# Reshaping a Nanobody Interface, Mutant by Mutant

The target is a CDP-alcohol phosphatidyltransferase from *Collinsella*, possibly one domain of it; enzymes of this family help build phospholipids. The binder is a nanobody, a single antibody domain that grips mainly through three loops, CDR1 to CDR3. Structures and binding effects here are inferred by computation, not observed in experiment, and whether any of these nanobodies really binds is unknown.

Target sequence: MFQAGDVVETDFEGFLKLLRSKTRAFVSINDHEYYITHTDGYWRVQDCEALNDKGHFTDCSELVNTICEVVELPWIAGKSLHDSFSGATVYEAVAA

Starting nanobody sequence: EVQLVESGGGLVQAGGSLRLSCVASGITVSRSFLAWYRQPPGNERDWVATIFKTNLWYADSVKGRFTVSRDNAKNTLYLQMNSLEPEDTATYYCWDYFNNIWGQGTLVTVSS

The two are predicted to dock like this:
């Protein structure tokens, strides 16, 4: 069971471990919030500030198979999450 | 376990108002992605409104007429429905996106 959690103080390697263990996380970059999640066998990044007509977060990225791929996609103004991580704030999805 | 329980549905004449409630347990509504959906008779479930953090979103068909809100002290999500129309007739469901949990629904019938 999950809900938005508090800030997680972590480096990039710790963030990869978080994604591996929890399969979801929120990140704030330049005051914009994103949801990284693994669904239906694919990793994706979603925009937490835009919903589609079905009421779901809008996808920001193509779907990829691995964590290594999703963190390297250049969806943040031509930069990857890895490249942008020093300015990111990570929030864990916590069990209720 | 997470549970969502809707209430407040009923029969109302067109132009009327209703407020629906969704009482949550096992989660904290202030930290949750919570939404209202509705299923008109014989149709698919349609998105109505969502609240997450400070953001509010509405389907075009309900903008200006419906308001989603929450009361953190009561751990409850609300849908205030004004200027109701017969096409608003549906079973209304509360949904928790992160856990993919639905309530049992509450029936709203709008008569002409």
């Amino acid at each position: 069971m999950f809900q938005a959690g508090d800030v997680v103080e972590t480096d990039f390697e710790g963030f990869l471990k978080l994604l591996r263990s929890k399969t979801r996380a929120f990140v704030s970059i330049n005051d914009h919030e994103y949801y990284i999640t693994h669904t239906d066998g694919y990793w994706r990044v979603q925009d937490c500030e835009a919903l589609n007509d079905k009421g779901h977060f809008t996808d920001c990225s193509e779907l990829v198979n691995t964590i290594c791929e999703v963190v390297e996609l250049p969806w943040i103004a031509g930069k990857s999450l890895h490249d942008s991580f020093s300015g990111a704030t990570v929030y864990e999805a916590v069990a209720a | 376990e997470v549970q969502l329980v809707e209430s407040g549905g009923g029969l109302v004449q067109a132009g009327g108002s209703l407020r629906l409630s969704c009482v949550a347990s096992g989660i904290t509504v202030s930290r949750s992605f919570l939404a209202w959906y509705r299923q008109p008779p014989g149709n698919e479930r349609d998105w109505v409104a969502t609240i997450f953090k400070t953001n509010l979103w509405y389907a075009d068909s309900v903008k200006g007429r419906f308001t989603v809100s929450r009361d953190n002290a009561k751990n409850t999500l609300y849908l205030q429905m004004n200027s109701l129309e017969p096409e608003d007739t549906a079973t209304y469901y509360c949904w928790d996106y992160f856990n993919n949990i639905w309530g049992q629904g509450t029936l709203v019938t709008v008569s002409s």

Residues are numbered sequentially along each chain, not by an antibody scheme.

In the starting model, CDR1 lies along the target's N-terminal segment, where binder R31 forms a salt bridge with target D6. Binder F33 rests on L51 and F57. In CDR2, F52 covers F26 and F57, K53 pairs with E33, and W57 sits against E49 and L51. CDR3 supplies W95 against H56, Y97 beside Y35, F57 and Q46, and F98 among F2, F26 and Y35. Framework residues Y37 and W47 reach the loop around K54.

Each mutant below is compared with the parent sequence, meaning the best design so far.

## 1. N55→I

N55 lies in CDR2, at the rim of the interface, with only slight contact to target C48 and E49. The mutation replaces a polar side chain with a branched, greasy one.

Relative to the parent sequence, N55→I is predicted to bind much worse, so the parent is kept. The model finds no reliable placement for I55, and the slight contacts of N55 do not explain so large a drop.

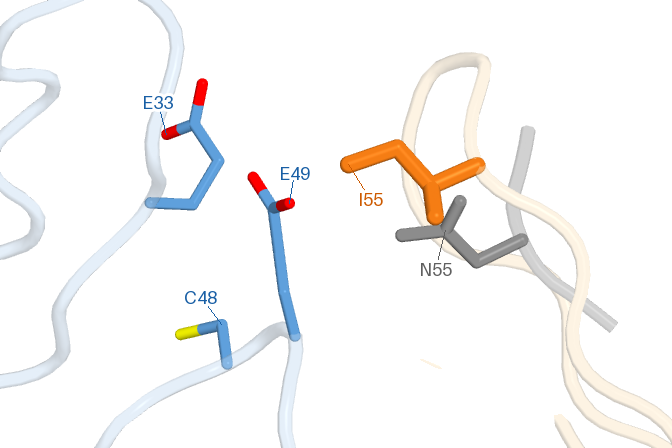
Close-up of N55→I, with the old side chain in gray, the new one in orange, and target residues E33, C48 and E49 in blue. Only one of the repeated predictions is pictured each time, with dashes for its possible hydrogen bonds; a bond that most other predictions lack is treated as absent in the text.

## 2. G26→A + F98→Y

G26, in CDR1, comes only marginally near target A96. F98, in CDR3, is far more engaged: its ring sits against F2, F26 and Y35, while its backbone hydrogen-bonds to R24. The double mutant adds a methyl group at 26 and a hydroxyl at 98.

The G26→A + F98→Y change seems to hurt badly, by prediction, and the parent stays as it was. Neither new residue has a dependable modelled position, and the pair alone cannot show which mutation matters.

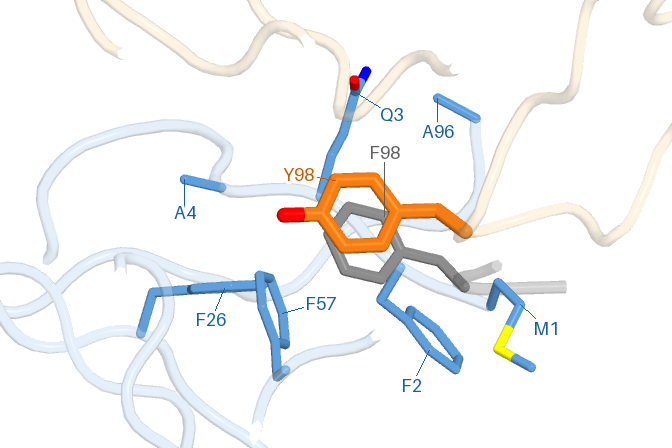
Close-up of F98→Y with target residues M1, F2, Q3, A4, F26, F57 and A96.

## 3. F98→Y

This mutant carries the CDR3 mutation by itself. The parent residue is again F98, surrounded by F2, F26 and Y35, with its backbone bonded to R24.

Applied to the parent sequence, F98→Y is predicted to disfavor binding strongly, and it is not carried forward. The tyrosine is therefore enough to cause a large predicted loss without G26→A. No trustworthy pose shows its new contacts; a likely reason is that the added hydroxyl is poorly suited to greasy surroundings.

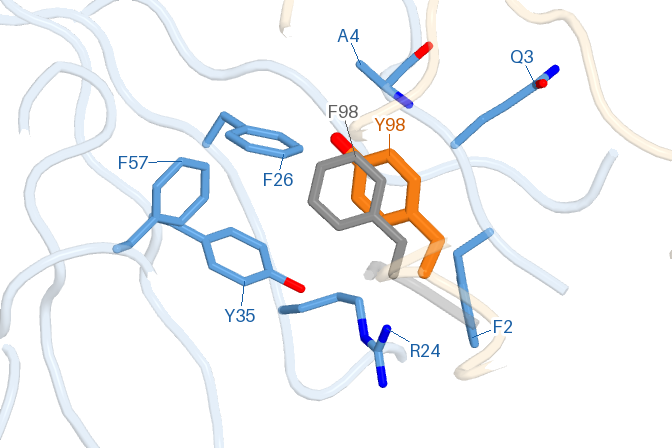
Close-up of F98→Y, laid onto the parent's pose, with target residues F2, Q3, A4, R24, F26, Y35 and F57.

## 4. F33→V + K53→R

F33, in CDR1, rests on L51 and F57. K53, in CDR2, packs against E33 and forms a salt bridge with it. The double mutant shrinks the first side chain and exchanges one positive charge for another at the second.

Relative to the parent sequence, F33→V + K53→R is predicted to bind better, and it becomes the new parent. V33 keeps F57 but gives up L51, and R53 keeps both its packing and its salt bridge. Nearby, the Y97 side chain gains a hydrogen bond to the backbone of F57, while F52 loses its packing there. The gain belongs to the pair, since neither mutation is tested alone here.

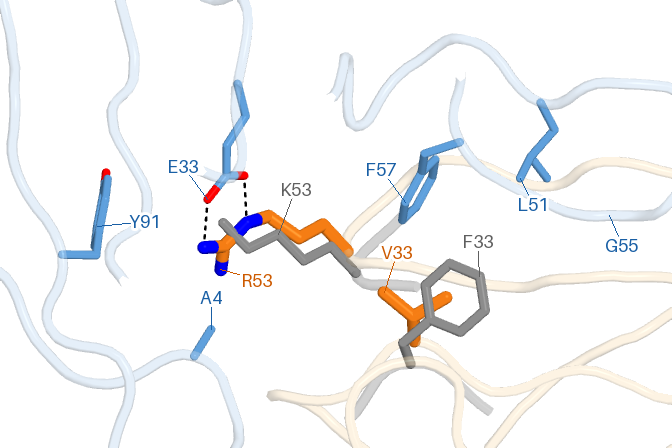
Close-up of F33→V and K53→R with target residues A4, E33, L51, G55, F57 and Y91.

## 5. R53→K

This mutation restores lysine at 53 while V33 stays in place. In the parent, R53 both packs against E33 and pairs with its charge.

The R53→K change seems to hurt, according to the prediction, and arginine is retained. K53 keeps the salt bridge but loses the packing. Since the charge is unchanged, arginine's larger, flatter end group probably suits E33 better.

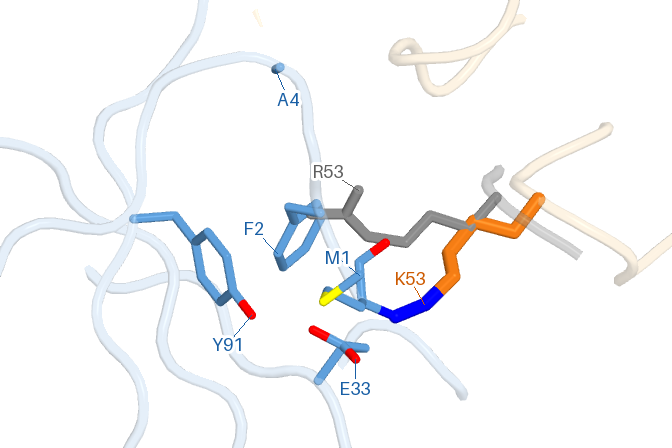
Close-up of R53→K with target residues M1, F2, A4, E33 and Y91.

## 6. N55→S + F98→Y

N55 still has only faint contact with C48 and E49, and F98 still sits among F2, F26 and Y35. The double mutant places a small polar serine at 55 and a tyrosine at 98.

Applied to the parent sequence, N55→S + F98→Y is expected to disfavor binding strongly, and the parent is unchanged. Neither residue settles into a reliable pose. The result agrees with that of F98→Y alone, but the effect of serine remains unknown.

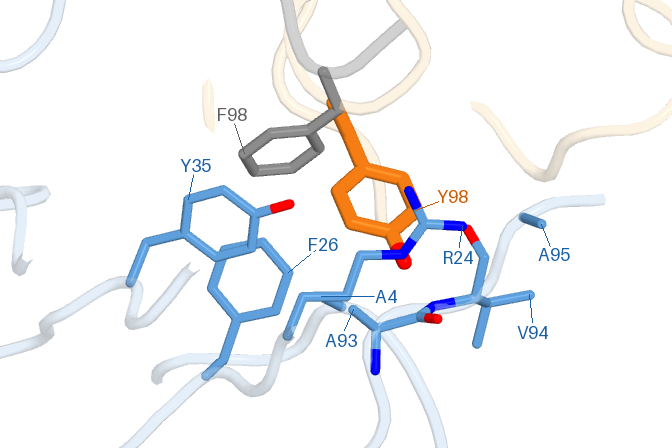
Close-up of F98→Y with target residues A4, R24, F26, Y35, A93, V94 and A95.

## 7. N55→R

Here the rim residue N55, close to C48 and E49 but hardly engaged, becomes a long, positively charged arginine.

Relative to the parent sequence, N55→R is predicted to bind about the same, so it is not adopted. R55 gains modelled salt bridges with E33 and E49 and packs on E49. In CDR1, R31 exchanges its packing on A4 for a side-chain hydrogen bond to that residue's backbone. One plausible reason for the even balance is that charged groups must give up water to pair.

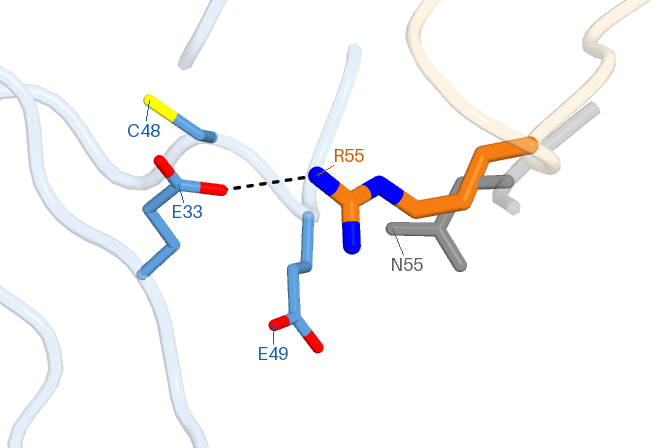
Close-up of N55→R with target residues E33, C48 and E49.

## 8. F52→I + Y97→K

In the current parent, F52 of CDR2 rests on C48. Y97 of CDR3 does more, packing on H56 and F57 and hydrogen-bonding to Q46 and to the backbone of F57. The double mutant removes both aromatic rings and brings a positive charge to 97.

The F52→I + Y97→K change seems to hurt greatly, in the model's estimate, and the parent stands. Neither replacement has a dependable pose. Lysine cannot supply tyrosine's aromatic surface, a likely part of the problem, but the two effects are not separated.

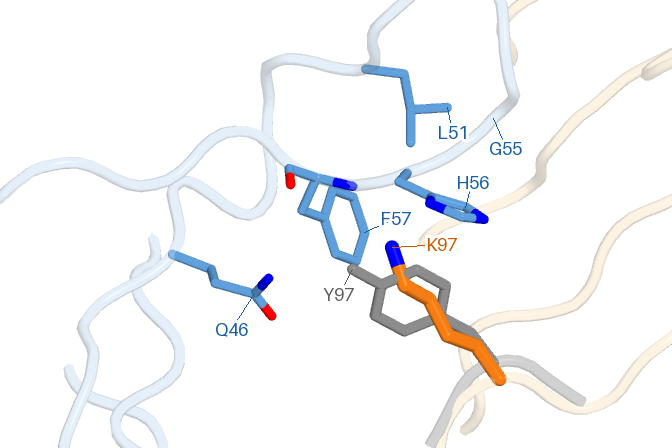
Close-up of Y97→K, laid onto the parent's pose, with target residues Q46, L51, G55, H56 and F57.

## 9. G26→Q + V33→I

G26 comes only marginally near A96, and V33 packs on F57. This CDR1 double mutant lengthens both side chains.

Applied to the parent sequence, G26→Q + V33→I is predicted to disfavor binding, and it is set aside. Yet Q26 now packs on M1, as does neighboring I27; I33 keeps F57, and F52 gains A4. The contacts therefore do not explain the loss.

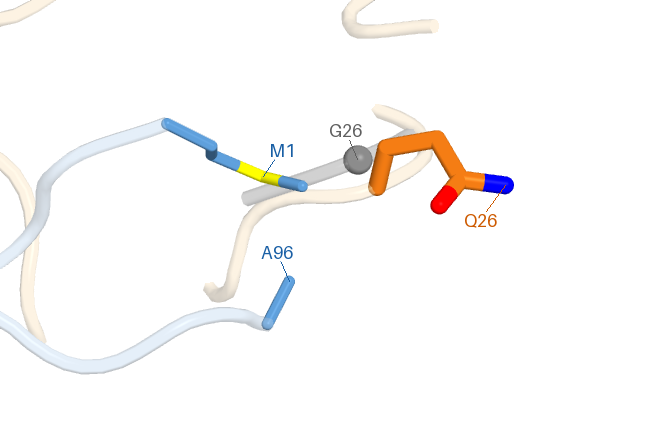
Close-up of G26→Q with target residues M1 and A96.

## 10. G26→L + F52→V

The same CDR1 glycine, close to A96, becomes leucine, while F52, resting on C48, becomes the much smaller valine.

Relative to the parent sequence, G26→L + F52→V is predicted to bind much worse, and the parent is retained. No reliable pose emerges for either residue. Valine's smaller surface may leave the area around 52 poorly covered, though leucine at 26 could be equally responsible.

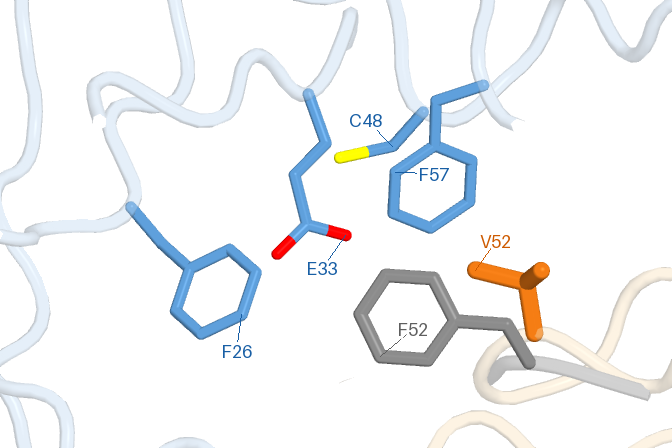
Close-up of F52→V with target residues F26, E33, C48 and F57.

## 11. R53→V + W95→Y

R53 packs on E33 and forms a salt bridge with it, while W95, in CDR3, packs on H56. The double mutant removes the charge at 53 and swaps one aromatic side chain for a smaller one at 95.

The R53→V + W95→Y change seems to hurt severely, as predicted, and it is not kept. The new side chains have no trustworthy placement. Valine cannot pair with E33's negative charge, which probably contributes, but the share due to tyrosine is unresolved.

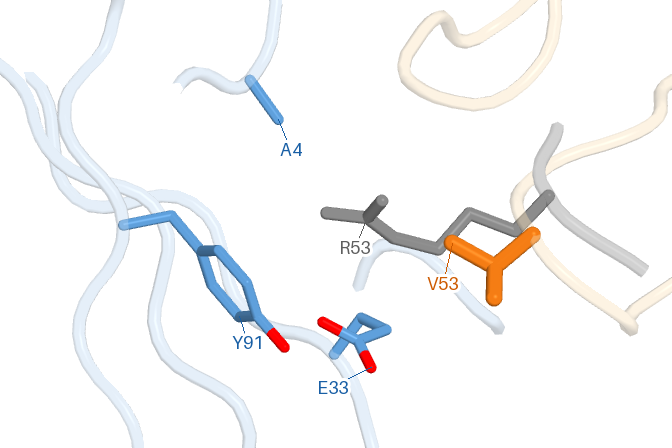
Close-up of R53→V with target residues A4, E33 and Y91.

## 12. Y97→I

This mutant tests position 97 alone. The parent's Y97 packs on H56 and F57, and its side chain hydrogen-bonds to Q46 and to the backbone of F57.

Applied to the parent sequence, Y97→I is predicted to disfavor binding strongly, leaving the parent in place. I97 has no dependable pose. Isoleucine is greasy but has neither a ring nor a hydroxyl, so it probably cannot replace tyrosine's combined packing and hydrogen bonding.

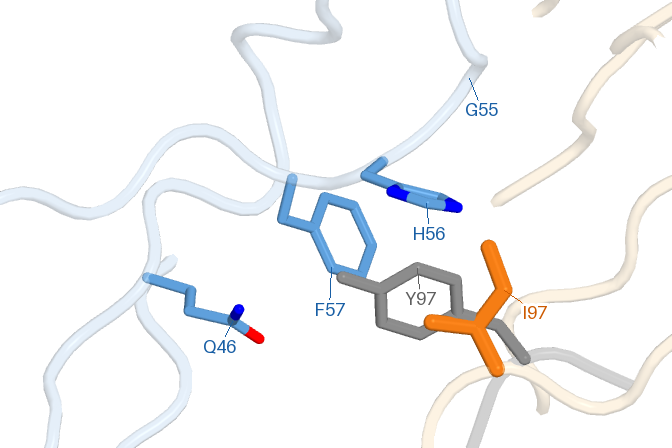
Close-up of Y97→I with target residues Q46, G55, H56 and F57.

## 13. R31→I

R31, in CDR1, packs on Q3 and A4, shares a backbone-to-backbone hydrogen bond with A4, and forms a salt bridge with D6. Isoleucine removes its positive charge.

Relative to the parent sequence, R31→I is predicted to bind worse, and arginine stays. I31 keeps only its packing on Q3. Loss of the charge pairing with D6 is a likely reason.

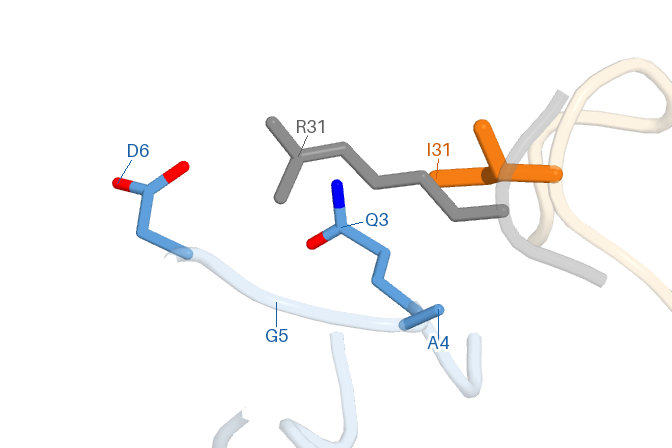
Close-up of R31→I with target residues Q3, A4, G5 and D6.

## 14. R53→G

The CDR2 arginine that packs on E33 and pairs with its charge is now reduced to glycine, which has no side chain.

The R53→G change seems to hurt, by prediction, and the parent is unchanged. G53 makes no lasting contact with the target. The missing charge and bulk opposite E33 probably account for the loss.

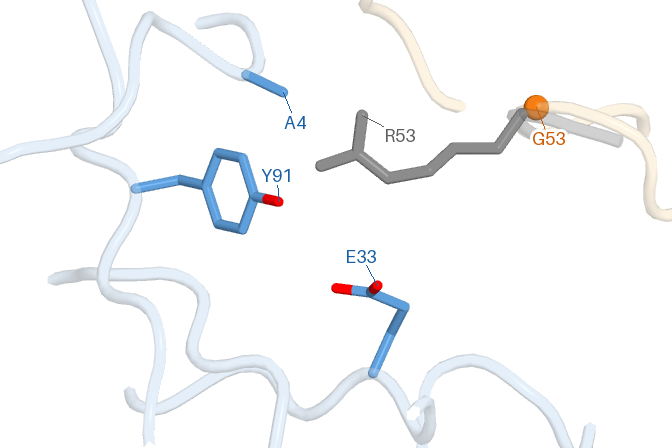
Close-up of R53→G with target residues A4, E33 and Y91.

## 15. F98→L

F98 again sits against F2, F26 and Y35, with its backbone bonded to R24. Leucine keeps the side chain greasy but replaces the flat ring with a smaller, branched group.

Applied to the parent sequence, F98→L is predicted to favor binding, and it becomes the new parent. L98 keeps every listed contact and adds packing on Q3. A compact aliphatic group probably suits these greasy surroundings better than the ring.

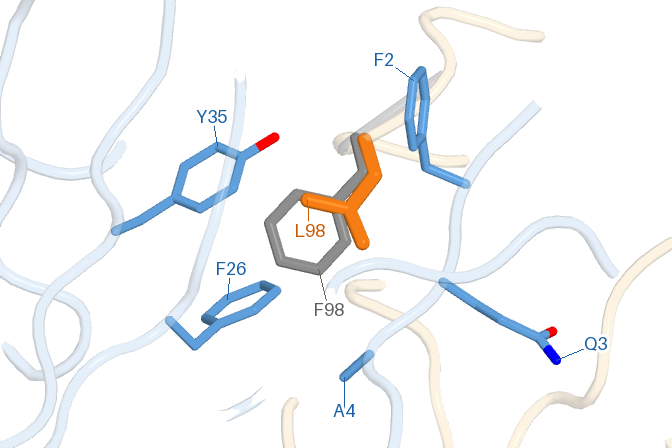
Close-up of F98→L with target residues F2, Q3, A4, F26 and Y35.

## 16. F52→Y + L98→V

F52 now packs on F26 and C48. L98 touches F2, Q3, F26 and Y35, with its backbone bonded to R24. The double mutant adds a hydroxyl at 52 and trims the side chain at 98.

Relative to the parent sequence, F52→Y + L98→V is predicted to bind better, and both mutations are carried forward. Y52 packs on F26 and E33 and hydrogen-bonds to E33. V98 keeps R24, F26 and Y35, gains A93, and leaves F2 and Q3. Y97 also gains packing on Y35, while V2, T28 and R31 lose contacts with M1 or Q3. The new polar contact with E33 may help, but the two contributions are not isolated.

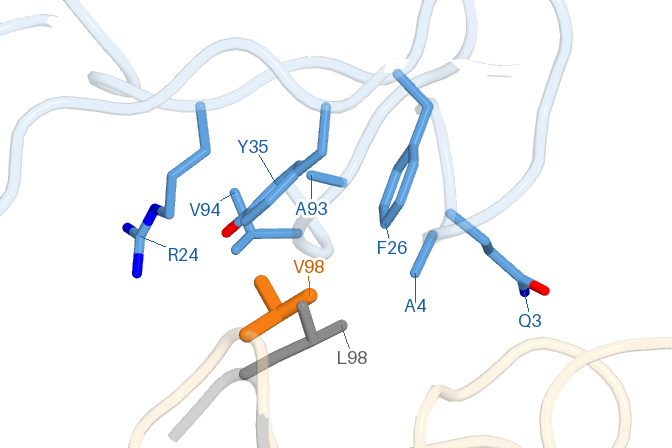
Close-up of L98→V with target residues Q3, A4, R24, F26, Y35, A93 and V94.

## 17. Y52→M + W95→Q

Y52 packs on F26 and E33 and hydrogen-bonds to E33; W95 packs on H56. The double mutant replaces both aromatic residues with flexible, unringed ones.

The Y52→M + W95→Q change seems to hurt greatly, in the prediction, and the parent is kept. M52 touches F26, E33, C48 and F57 but lacks the hydrogen bond, and Q95 has no stable target contact. R31 loses its hydrogen bond to the backbone of A4, and Y97 loses Q46. Losing the aromatic surface against H56 is one likely factor, inseparable here from the change at 52.

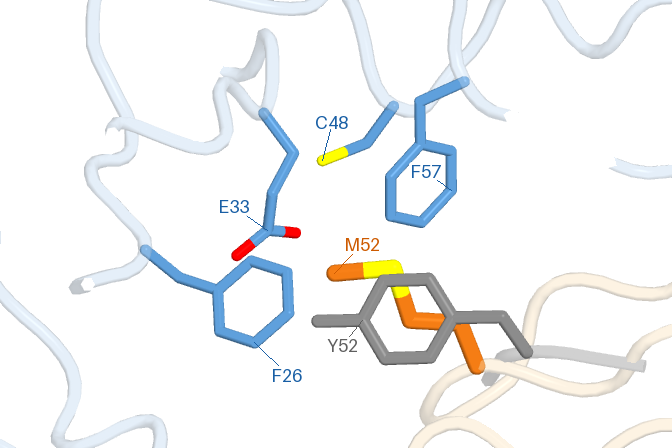
Close-up of Y52→M with target residues F26, E33, C48 and F57.

## 18. Y52→R + Y97→R

Y52 packs on F26 and E33 and hydrogen-bonds to E33. Y97 packs on Y35, H56 and F57 and hydrogen-bonds to Q46 and the backbone of F57. Both tyrosines become arginine.

Applied to the parent sequence, Y52→R + Y97→R is predicted to disfavor binding strongly, and it goes no further. Neither arginine has a reliable pose. Arginine lacks the aromatic ring that tyrosine offers at 97, a probable factor, although the pair does not reveal each mutation's share.

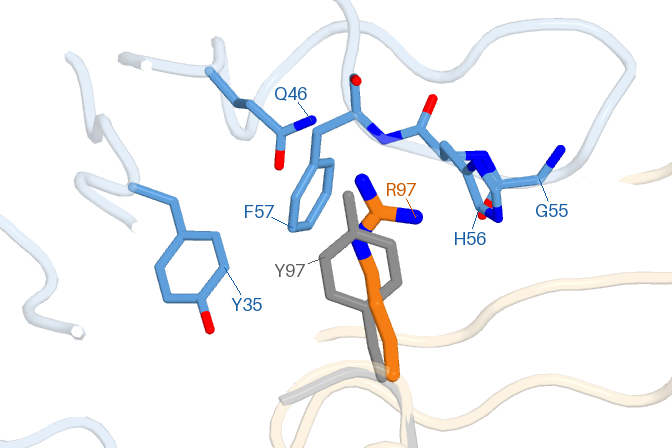
Close-up of Y97→R, laid onto the parent's pose, with target residues Y35, Q46, G55, H56 and F57.

## 19. Y97→F + V98→L

Y97 has the same packing and hydrogen bonds as before, while V98 touches F26, Y35 and A93 and bonds through its backbone to R24. This mutant removes only the hydroxyl at 97 and restores leucine at 98.

Relative to the parent sequence, Y97→F + V98→L is predicted to bind much worse, so the parent remains. F97 keeps Y35 and F57 but loses H56 and both hydrogen bonds. L98 regains F2 and Q3, and V2, T28 and R31 recover contacts with M1 or Q3. The lost hydroxyl is a likely cause, though leucine may contribute.

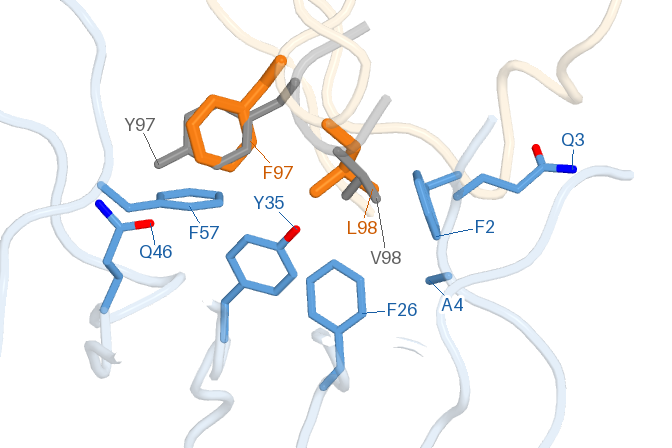
Close-up of Y97→F and V98→L with target residues F2, Q3, A4, F26, Y35, Q46 and F57.

## The Final Design

The best design overall is the double mutant of section 16. It differs from the starting nanobody by F33→V, F52→Y, K53→R and F98→V, and its predicted binding is much better than that of the start.

Final nanobody sequence: EVQLVESGGGLVQAGGSLRLSCVASGITVSRSVLAWYRQPPGNERDWVATIYRTNLWYADSVKGRFTVSRDNAKNTLYLQMNSLEPEDTATYYCWDYVNNIWGQGTLVTVSS

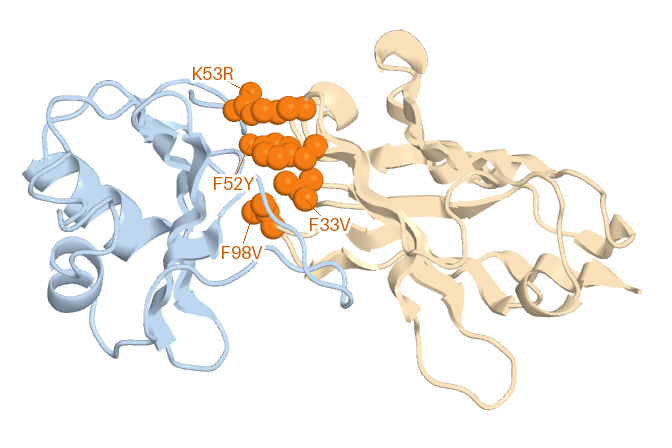
The whole final complex, with the target in pale blue, the binder in pale orange, and the side chains that differ from the start as orange spheres.

## What This Target Wants from a Binder

The predictions favor a binder that matches a greasy, aromatic surface while answering the acidic residues around it. At 98, they favor a compact aliphatic side chain near F26 and Y35. Leucine improves on phenylalanine, and valine appears in the best design, though its own effect is not isolated. Tyrosine is best avoided there.

At 97, tyrosine is the residue to keep, for both its ring and its hydrogen bonds. Isoleucine alone is predicted to be much worse, and lysine, arginine and phenylalanine all appear in pairs with much weaker predicted binding.

Opposite E33, position 53 favors arginine over lysine or glycine; valine fares badly in a pair. At 31, a positive charge facing D6 is favored over isoleucine. Tyrosine at 52 looks promising because it also reaches E33, but every mutation there came with another. The same doubt applies to W95, whose aromatic packing on H56 seems worth keeping, and to V33, which entered the design only alongside R53.

At the rim, position 55 disfavors isoleucine, while arginine brings no predicted gain despite its new salt bridges. More contacts, then, do not guarantee a better prediction. Y37, W47, T50 and W57 also help form the modelled interface, but they were never varied, so their importance remains open.